# Side-chain replacements in a nanobody against a Deinococcus DUF3006 protein

The target is a DUF3006 domain-containing protein from Deinococcus.

Target sequence: MADRFVIERFEEDLVVIEWHDRSLDLPRVWLPQAAQEGDHLKVIAKDGHVTFEIDAAATQQALQANQQALNALNAKDDGGDLDL

Starting nanobody, numbered sequentially along the chain: QVQLVESGGGLVQPGGSLRLSCAASGSTSKFNAMGWYRQAPGKQRELVAHIILGIITDYADSVKGRFTISRDNAKNTVYLQMNSLKPEDTAVYYCNEADLEGEDDGTVAFGPDGSWGQGTQVTVSS

This is the structural model for those sequences.
Amino acid sequence: MADRFVIERFEEDLVVIEWHDRSLDLPRVWLPQAAQEGDHLKVIAKDGHVTFEIDAAATQQALQANQQALNALNAKDDGGDLDL
Amino acid sequence: QVQLVESGGGLVQPGGSLRLSCAASGSTSKFNAMGWYRQAPGKQRELVAHIILGIITDYADSVKGRFTISRDNAKNTVYLQMNSLKPEDTAVYYCNEADLEGEDDGTVAFGPDGSWGQGTQVTVSS
Repeated sequence: MADRFVIERFEEDLVVIEWHDRSLDLPRVWLPQAAQEGDHLKVIAKDGHVTFEIDAAATQQALQANQQALNALNAKDDGGDLDL
Repeated sequence: QVQLVESGGGLVQPGGSLRLSCAASGSTSKFNAMGWYRQAPGKQRELVAHIILGIITDYADSVKGRFTISRDNAKNTVYLQMNSLKPEDTAVYYCNEADLEGEDDGTVAFGPDGSWGQGTQVTVSS
């Protein structure tokens, strides 16, 4: 049962993670070195171990959703009514 | 170190419910897991459920759908709600707290210096 976590920001030795409306601090060294602000993480627990992985699909979906929202705002700023 | 005190065990009929509590005294580690293990007579202690970093839950297959682990951060207490109890759930239930530690391979493991409660007996019998 893995929940999604989103990296909000890095603070020295810690990473601030958003989960729902809560904030969680994790040691930076627990995450893949490639992890970046805005990445979605999977958390997997089994056999006495926990793994944090970048969820590339969820990360891309969030980036695409953000771009679509920005495009919609720009379309309205052109003075057009798109029947939204 | 944390001290752990379990409560809520008892005798219950098959199909019944119990709620176990594990009160932690003092501060828990910021990066820890708390959970429940059980040991039936003549058997090895086995994992029942973990709650990791206070939010991520993991269950043994034998209890999925019947047991729920939760945490009340304000009371520093972890609960195990046990529904649809079966005779094979009869065991001493132990609360556990363990720190999480990073490993060289990029994984995080439960540390060896965990704390254990005294145990609370759960007996499921008609």

All structures and outcomes here are computed predictions, and none has been checked by experiment.

## T57L

The first mutant puts leucine in place of the binder's Thr57, a CDR2 residue that only grazes the target's Met1. The calculation ranks it level with the starting design, which remains the incumbent. Leu57 finds no lasting contact, so its extra hydrophobic surface probably goes unused.

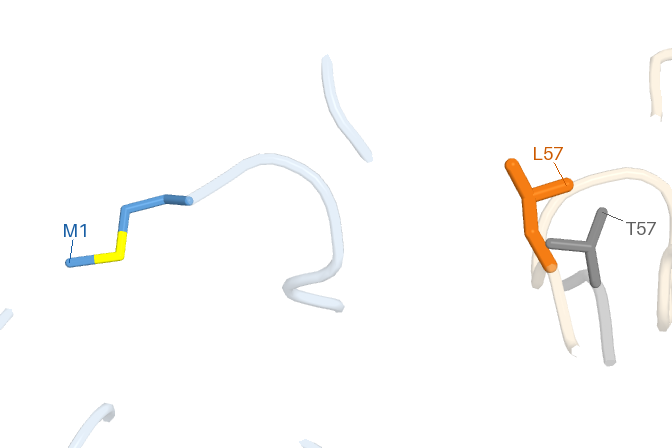
The T57L replacement near the target's Met1, with the old side chain in gray, the new one in orange and target residues in blue. The close-ups each come from a single predicted structure, whose polar contacts are dashed; the text goes by what most predictions agree on, which may be fewer bonds.

## T57V

The same threonine, with its faint touch on the target's Met1, becomes valine. The score is essentially unchanged, and the starting design stays. Val57 holds no steady contact. Elsewhere, the target's Val50 trades one binder partner, Ile52, for another, Phe110, with no apparent net benefit.

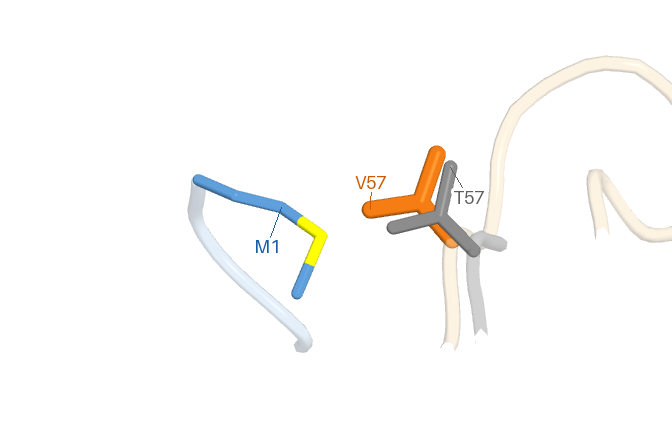
T57V, shown with the target's Met1.

## Y59E

Glutamate replaces the binder's Tyr59, a CDR2 residue with no persistent target contact. The replacement is computed to be neutral and is not kept. Glu59 is equally uninvolved, which suggests why even swapping a ring for a charge matters little here.

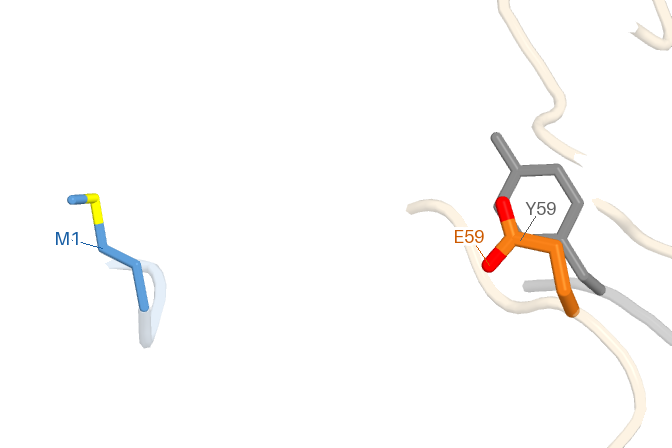
Y59E, shown with the target's Met1.

## T107V

In CDR3, the binder's Thr107 lightly brushes a target strand at His49, Val50 and Thr51. With valine in its place, the mutant is a far better predicted binder and becomes the incumbent.

Val107 brushes the same residues and also the target's Trp30, while the larger changes occur elsewhere. The binder's Ile52 now packs on Trp30, and its Asp58 lies against the target's Lys46 and hydrogen-bonds to the backbone of Asp47. The binder's Leu100, Val108 and Phe110 give up packing on Trp30, Val50 and Gly48, respectively. Valine has threonine's shape with a methyl for the hydroxyl, so it may be easier to shield from water and may seat the loop differently. Its own light contacts do not explain so large a gain.

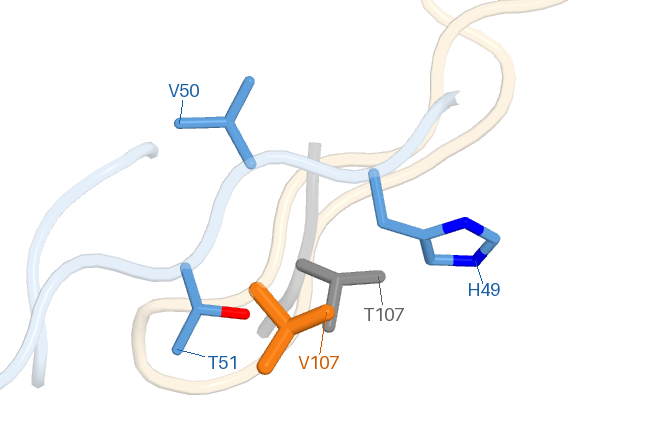
T107V beside the target's His49, Val50 and Thr51.

## G102P

The binder's Gly102, in CDR3, has no stable contact with the target and is changed to proline. The calculation favors this mutant, and the new incumbent carries both T107V and G102P.

Pro102 rests on Val29 in the target's helix, taking over from the binder's Glu103, which now hydrogen-bonds to the target's His49. The binder's Leu100 returns to Trp30 and its Asp105 meets Pro32, while its Val108 leaves Phe52 and its Phe110 leaves Trp30. Proline offers a nonpolar ring and restricts a backbone that glycine leaves flexible, and either property could help.

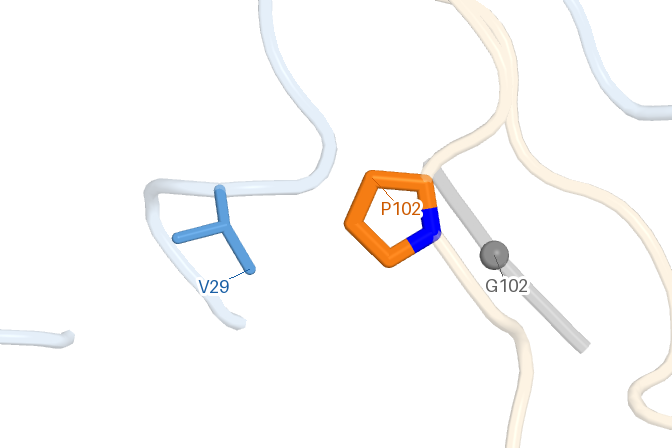
G102P beside the target's Val29.

## V107T

In the incumbent, the binder's Val107 packs against the target's Thr51. This mutant restores the original threonine. It ranks far worse, so valine stays.

Thr107 leans on the target's His49 instead. The binder's Asp58 loses its hold on Lys46 and the Asp47 backbone, and its Phe31 loses Leu14. New packing of the binder's Pro102 on Trp30 and Val108 on Phe52 does not compensate. The Asp58 contacts arrive with valine and leave with threonine, suggesting that position 107 influences how CDR2 sits as well.

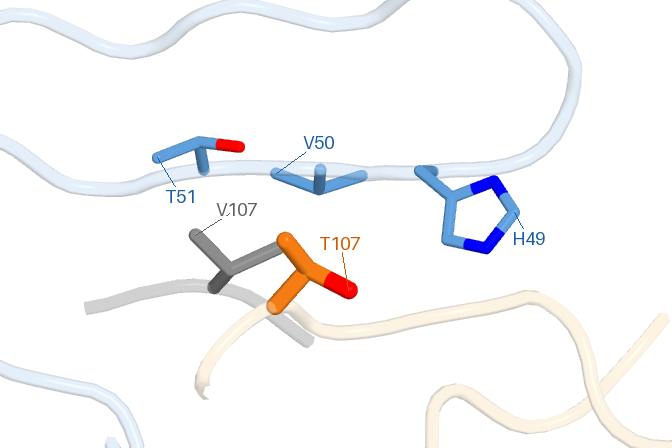
V107T beside the target's His49, Val50 and Thr51.

## P102Y and V108A

Two CDR3 replacements come together. Tyrosine replaces the binder's Pro102, which rests on the target's Val29. Alanine replaces Val108, which packs on the target's Trp30 and Val50 and forms a backbone hydrogen bond with Val50. The pair is strongly disfavored by the calculation and is dropped.

Tyr102 reaches both Val29 and Trp30. Ala108 keeps the backbone bond and Trp30 but no longer packs on Val50, and the binder's Val107 slips off Thr51. A looser loop or an underfilled hydrophobic site could be responsible, but this mutant cannot separate the two.

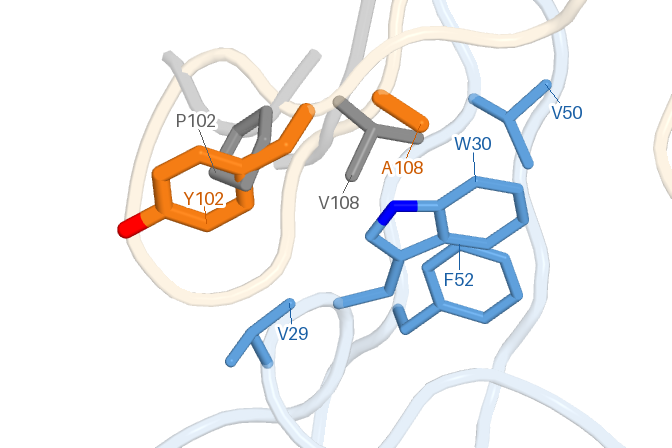
P102Y and V108A with the target's Val29, Trp30, Val50 and Phe52.

## L53G

The binder's Leu53, in CDR2, lies against the target's Leu26 and Trp30. With glycine there, the mutant is a poorer predicted binder, and the incumbent stands.

Gly53 makes no steady contact. The binder's Ile56 picks up the target's Phe52, but its Asp58 loses the hydrogen bond to the Asp47 backbone. The likely cost is the removal of a side chain that covers a hydrophobic patch.

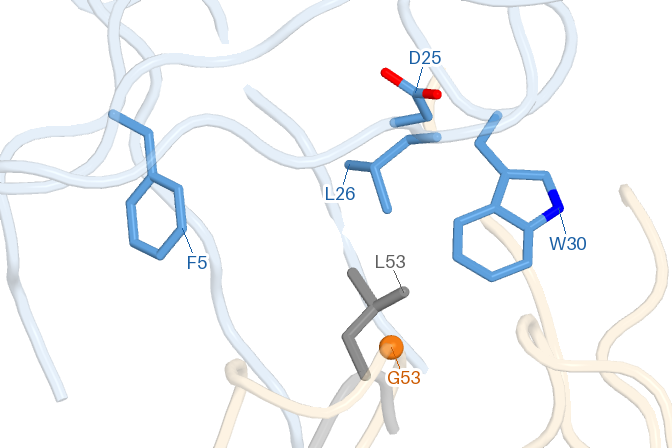
L53G with the target's Phe5, Asp25, Leu26 and Trp30.

## E103V and F110I

In CDR3, valine replaces the binder's Glu103, which hydrogen-bonds to the target's His49. Isoleucine replaces Phe110, whose backbone bonds to that of the target's Gly48. This mutant is superior by the score, so both replacements join T107V and G102P in the incumbent.

Val103 only skims His49, while Ile110 keeps the backbone bond and adds packing on Gly48. A β-branched residue may suit this strand-like pairing, and the glutamate's hydrogen bond is evidently dispensable in this combination. Neither replacement is tested alone, so the credit belongs to the pair.

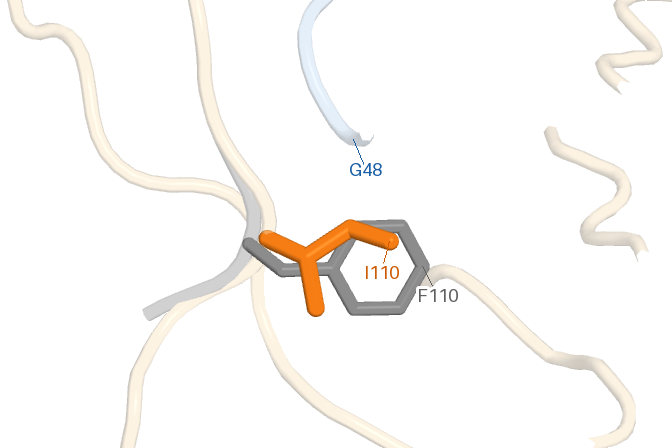
F110I beside the target's Gly48.

## V108Y

Tyrosine replaces the binder's Val108, which packs on the target's Trp30 and Val50 and pairs with the Val50 backbone. The change is computed to be highly unfavorable, and valine is retained.

Tyr108 keeps the backbone bond and Trp30, but its ring packs on Val29 instead of Val50, and it hydrogen-bonds to the Val29 backbone. The binder's Pro102 loses Val29, Ile52 replaces Ile56 on the target's Val50, and the salt bridge from the binder's Lys30 to Asp25 breaks. The ring is probably too large for the site. Like alanine, it fails to reproduce valine's fit against both Trp30 and Val50.

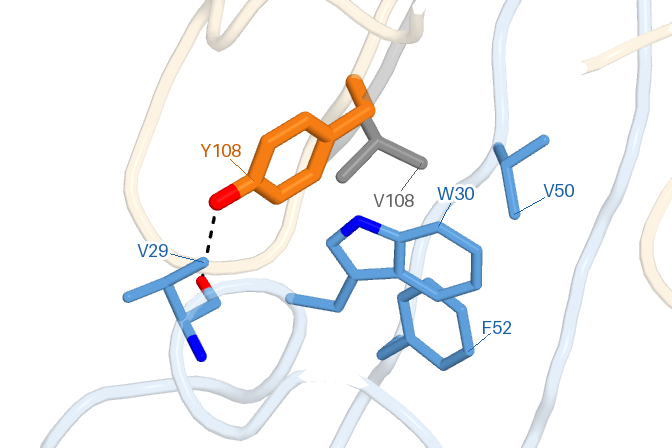
V108Y with the target's Val29, Trp30, Val50 and Phe52.

## H50Y and G106T

The binder's His50, in CDR2, sits against the target's Gly48 and becomes tyrosine. Its Gly106, in CDR3, shares a backbone hydrogen bond with the target's Phe52 and becomes threonine. The mutant is markedly inferior by the score and is set aside.

Tyr50 has no stable contact. Thr106 keeps the backbone bond, adds another hydrogen bond to the Phe52 backbone and packs on the target's Leu31 and Pro32. The binder's Ile52 and Val107 gain Val50 and His49, respectively, but its Phe31 comes away from Leu14, Asp25 and Leu26. Added bulk at either position may shift the binder, so that local gains cost contacts in CDR1.

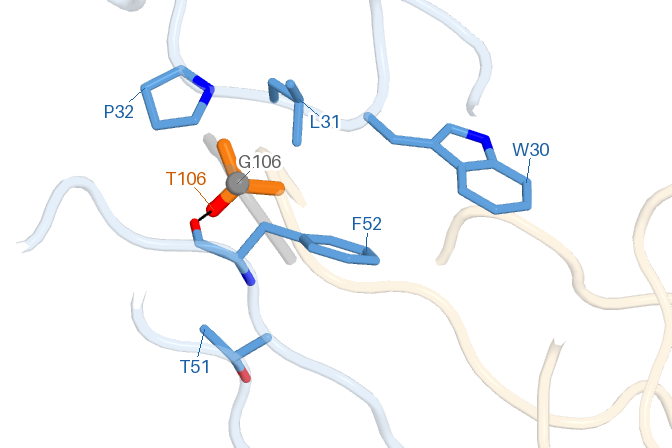
G106T with the target's Trp30, Leu31, Pro32, Thr51 and Phe52.

## L53D

Aspartate replaces the binder's Leu53, which packs on the target's Leu26 and Trp30. The mutant ranks worse, leaving the incumbent in place.

Asp53 still touches Leu26 but loses Trp30, and a carboxylate is costly to bury against nonpolar groups. Glycine and aspartate both leave Trp30 without this partner, which points to a need for hydrophobic bulk at position 53.

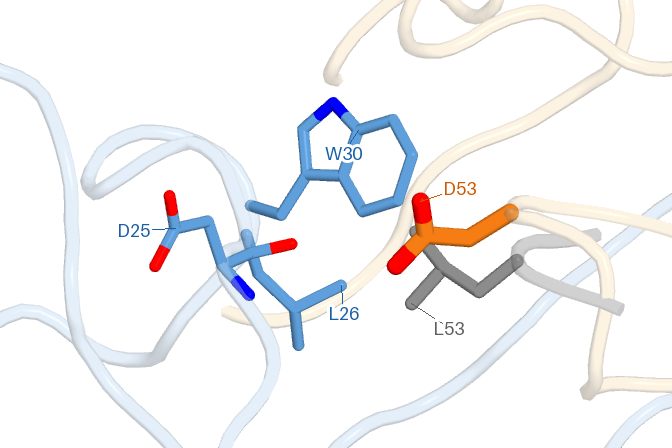
L53D with the target's Asp25, Leu26 and Trp30.

## T57L on the current incumbent

Leucine again replaces the binder's Thr57, which now brushes the target's Met1 and Ala45. The calculation finds little to choose between the two, and threonine stays. Leu57 merely grazes Ala45, consistent with a position at the rim of the interface.

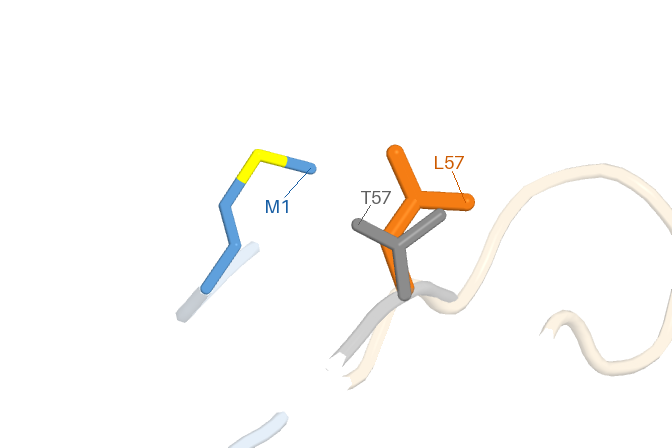
T57L on the incumbent, shown with the target's Met1.

## I110R

The binder's Ile110 both packs on the target's Gly48 and bonds to its backbone. With arginine there, the mutant is disfavored by the calculation and is not adopted.

Arg110 keeps neither interaction, and the rest of CDR3 slips. The binder's Asp105 leaves the Gln33 backbone and takes over the backbone bond to the target's Phe52 from Gly106, which pairs with Trp30 instead. The binder's Pro102 gains Trp30, and its Val107 loses Thr51. Phenylalanine and isoleucine both support the bond to Gly48, so a nonpolar residue here may help hold the loop in register.

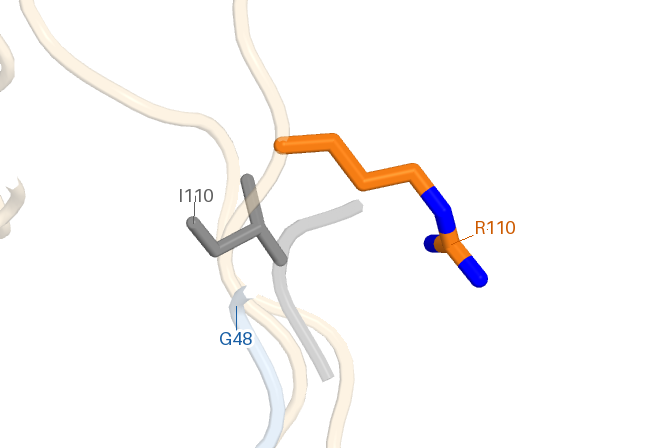
I110R beside the target's Gly48.

## K30I

In CDR1, the binder's Lys30 forms a salt bridge with the target's Asp25, and this mutant has isoleucine instead. It is about as good a predicted binder as the incumbent, which is retained. Ile30 makes no lasting contact, so the bridge seems to contribute little, as is common for ion pairs exposed to water.

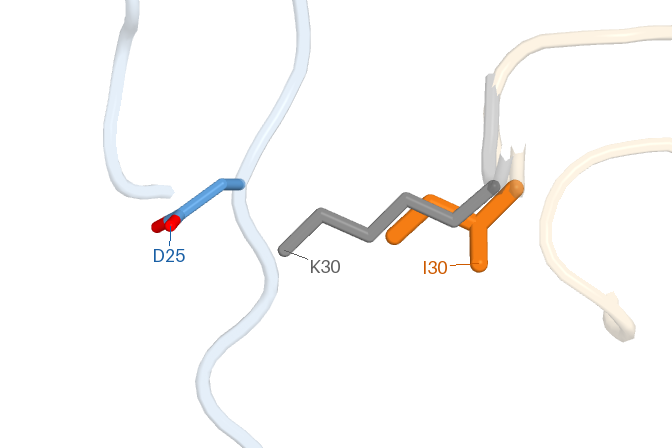
K30I beside the target's Asp25.

## F31Y and G111K

Tyrosine replaces the binder's Phe31, which spreads from CDR1 over the target's Leu14, Asp25, Leu26, Pro27 and Trp30. Lysine replaces Gly111, a CDR3 residue with no steady contact. The mutant ranks about the same, and neither replacement is carried forward.

Tyr31 loses Leu14, keeps the remaining packing and hydrogen-bonds to Asp25, while Lys111 stays uninvolved. The binder's Val107 takes over His49 from Ala109, and its Ile56 loses the target's Val50. These gains and losses may simply cancel.

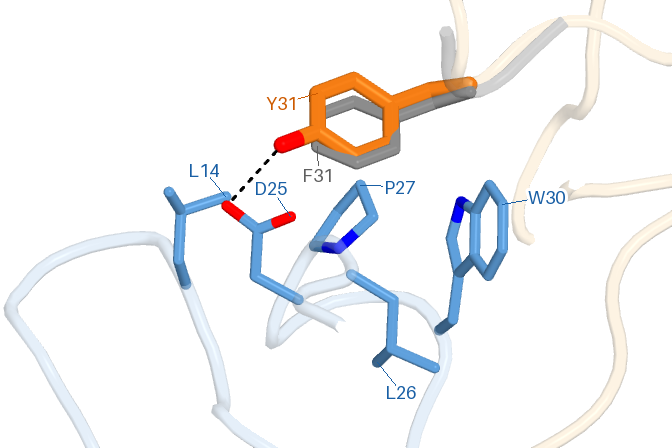
F31Y with the target's Leu14, Asp25, Leu26, Pro27 and Trp30.

## The final design

The best design carries G102P, E103V, T107V and F110I, all in CDR3. It is a far better predicted binder than the starting nanobody, and its interface is modelled with confidence.

Final sequence: QVQLVESGGGLVQPGGSLRLSCAASGSTSKFNAMGWYRQAPGKQRELVAHIILGIITDYADSVKGRFTISRDNAKNTVYLQMNSLKPEDTAVYYCNEADLEPVDDGVVAIGPDGSWGQGTQVTVSS

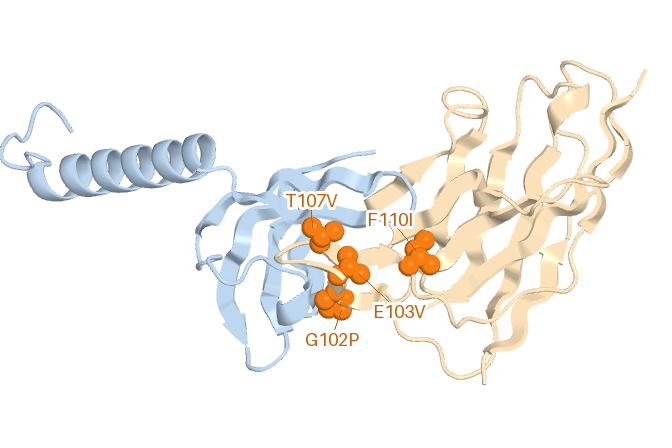
The final complex, with the target in pale blue, the binder in pale orange and the side chains that differ from the start as orange spheres.

## What this target wants from a binder

The predictions favor a CDR3 that runs along the target from Gly48 to Phe52, with binder positions 106, 108 and 110 bonding to the backbones of Phe52, Val50 and Gly48. Compact nonpolar side chains suit this stretch: valine rather than threonine at 107, and valine rather than tyrosine at 108. Isoleucine at 110 is favored together with valine at 103, and proline at 102 is favored against the target's Val29.

The target's Trp30 is the modelled hydrophobic hub, contacted by the binder's Phe31, Ile52, Leu53, Leu100 and Val108. Position 53 appears to need a sizeable nonpolar side chain, and an aromatic ring fits at 31. The binder's Ile55 and Ile56 cover the patch around the target's Phe5, and its Asp58 engages the backbone of Asp47, though none of these is varied.

The calculations argue against glycine or aspartate at binder position 53, arginine at 110, and the pairs P102Y with V108A and H50Y with G106T. The replacements tried at 57 and 59, and the loss of the Lys30 salt bridge, make little predicted difference. A new hydrogen bond does not guarantee a better rank, and the predictions favor changes that preserve the backbone pairing and the surrounding hydrophobic fit.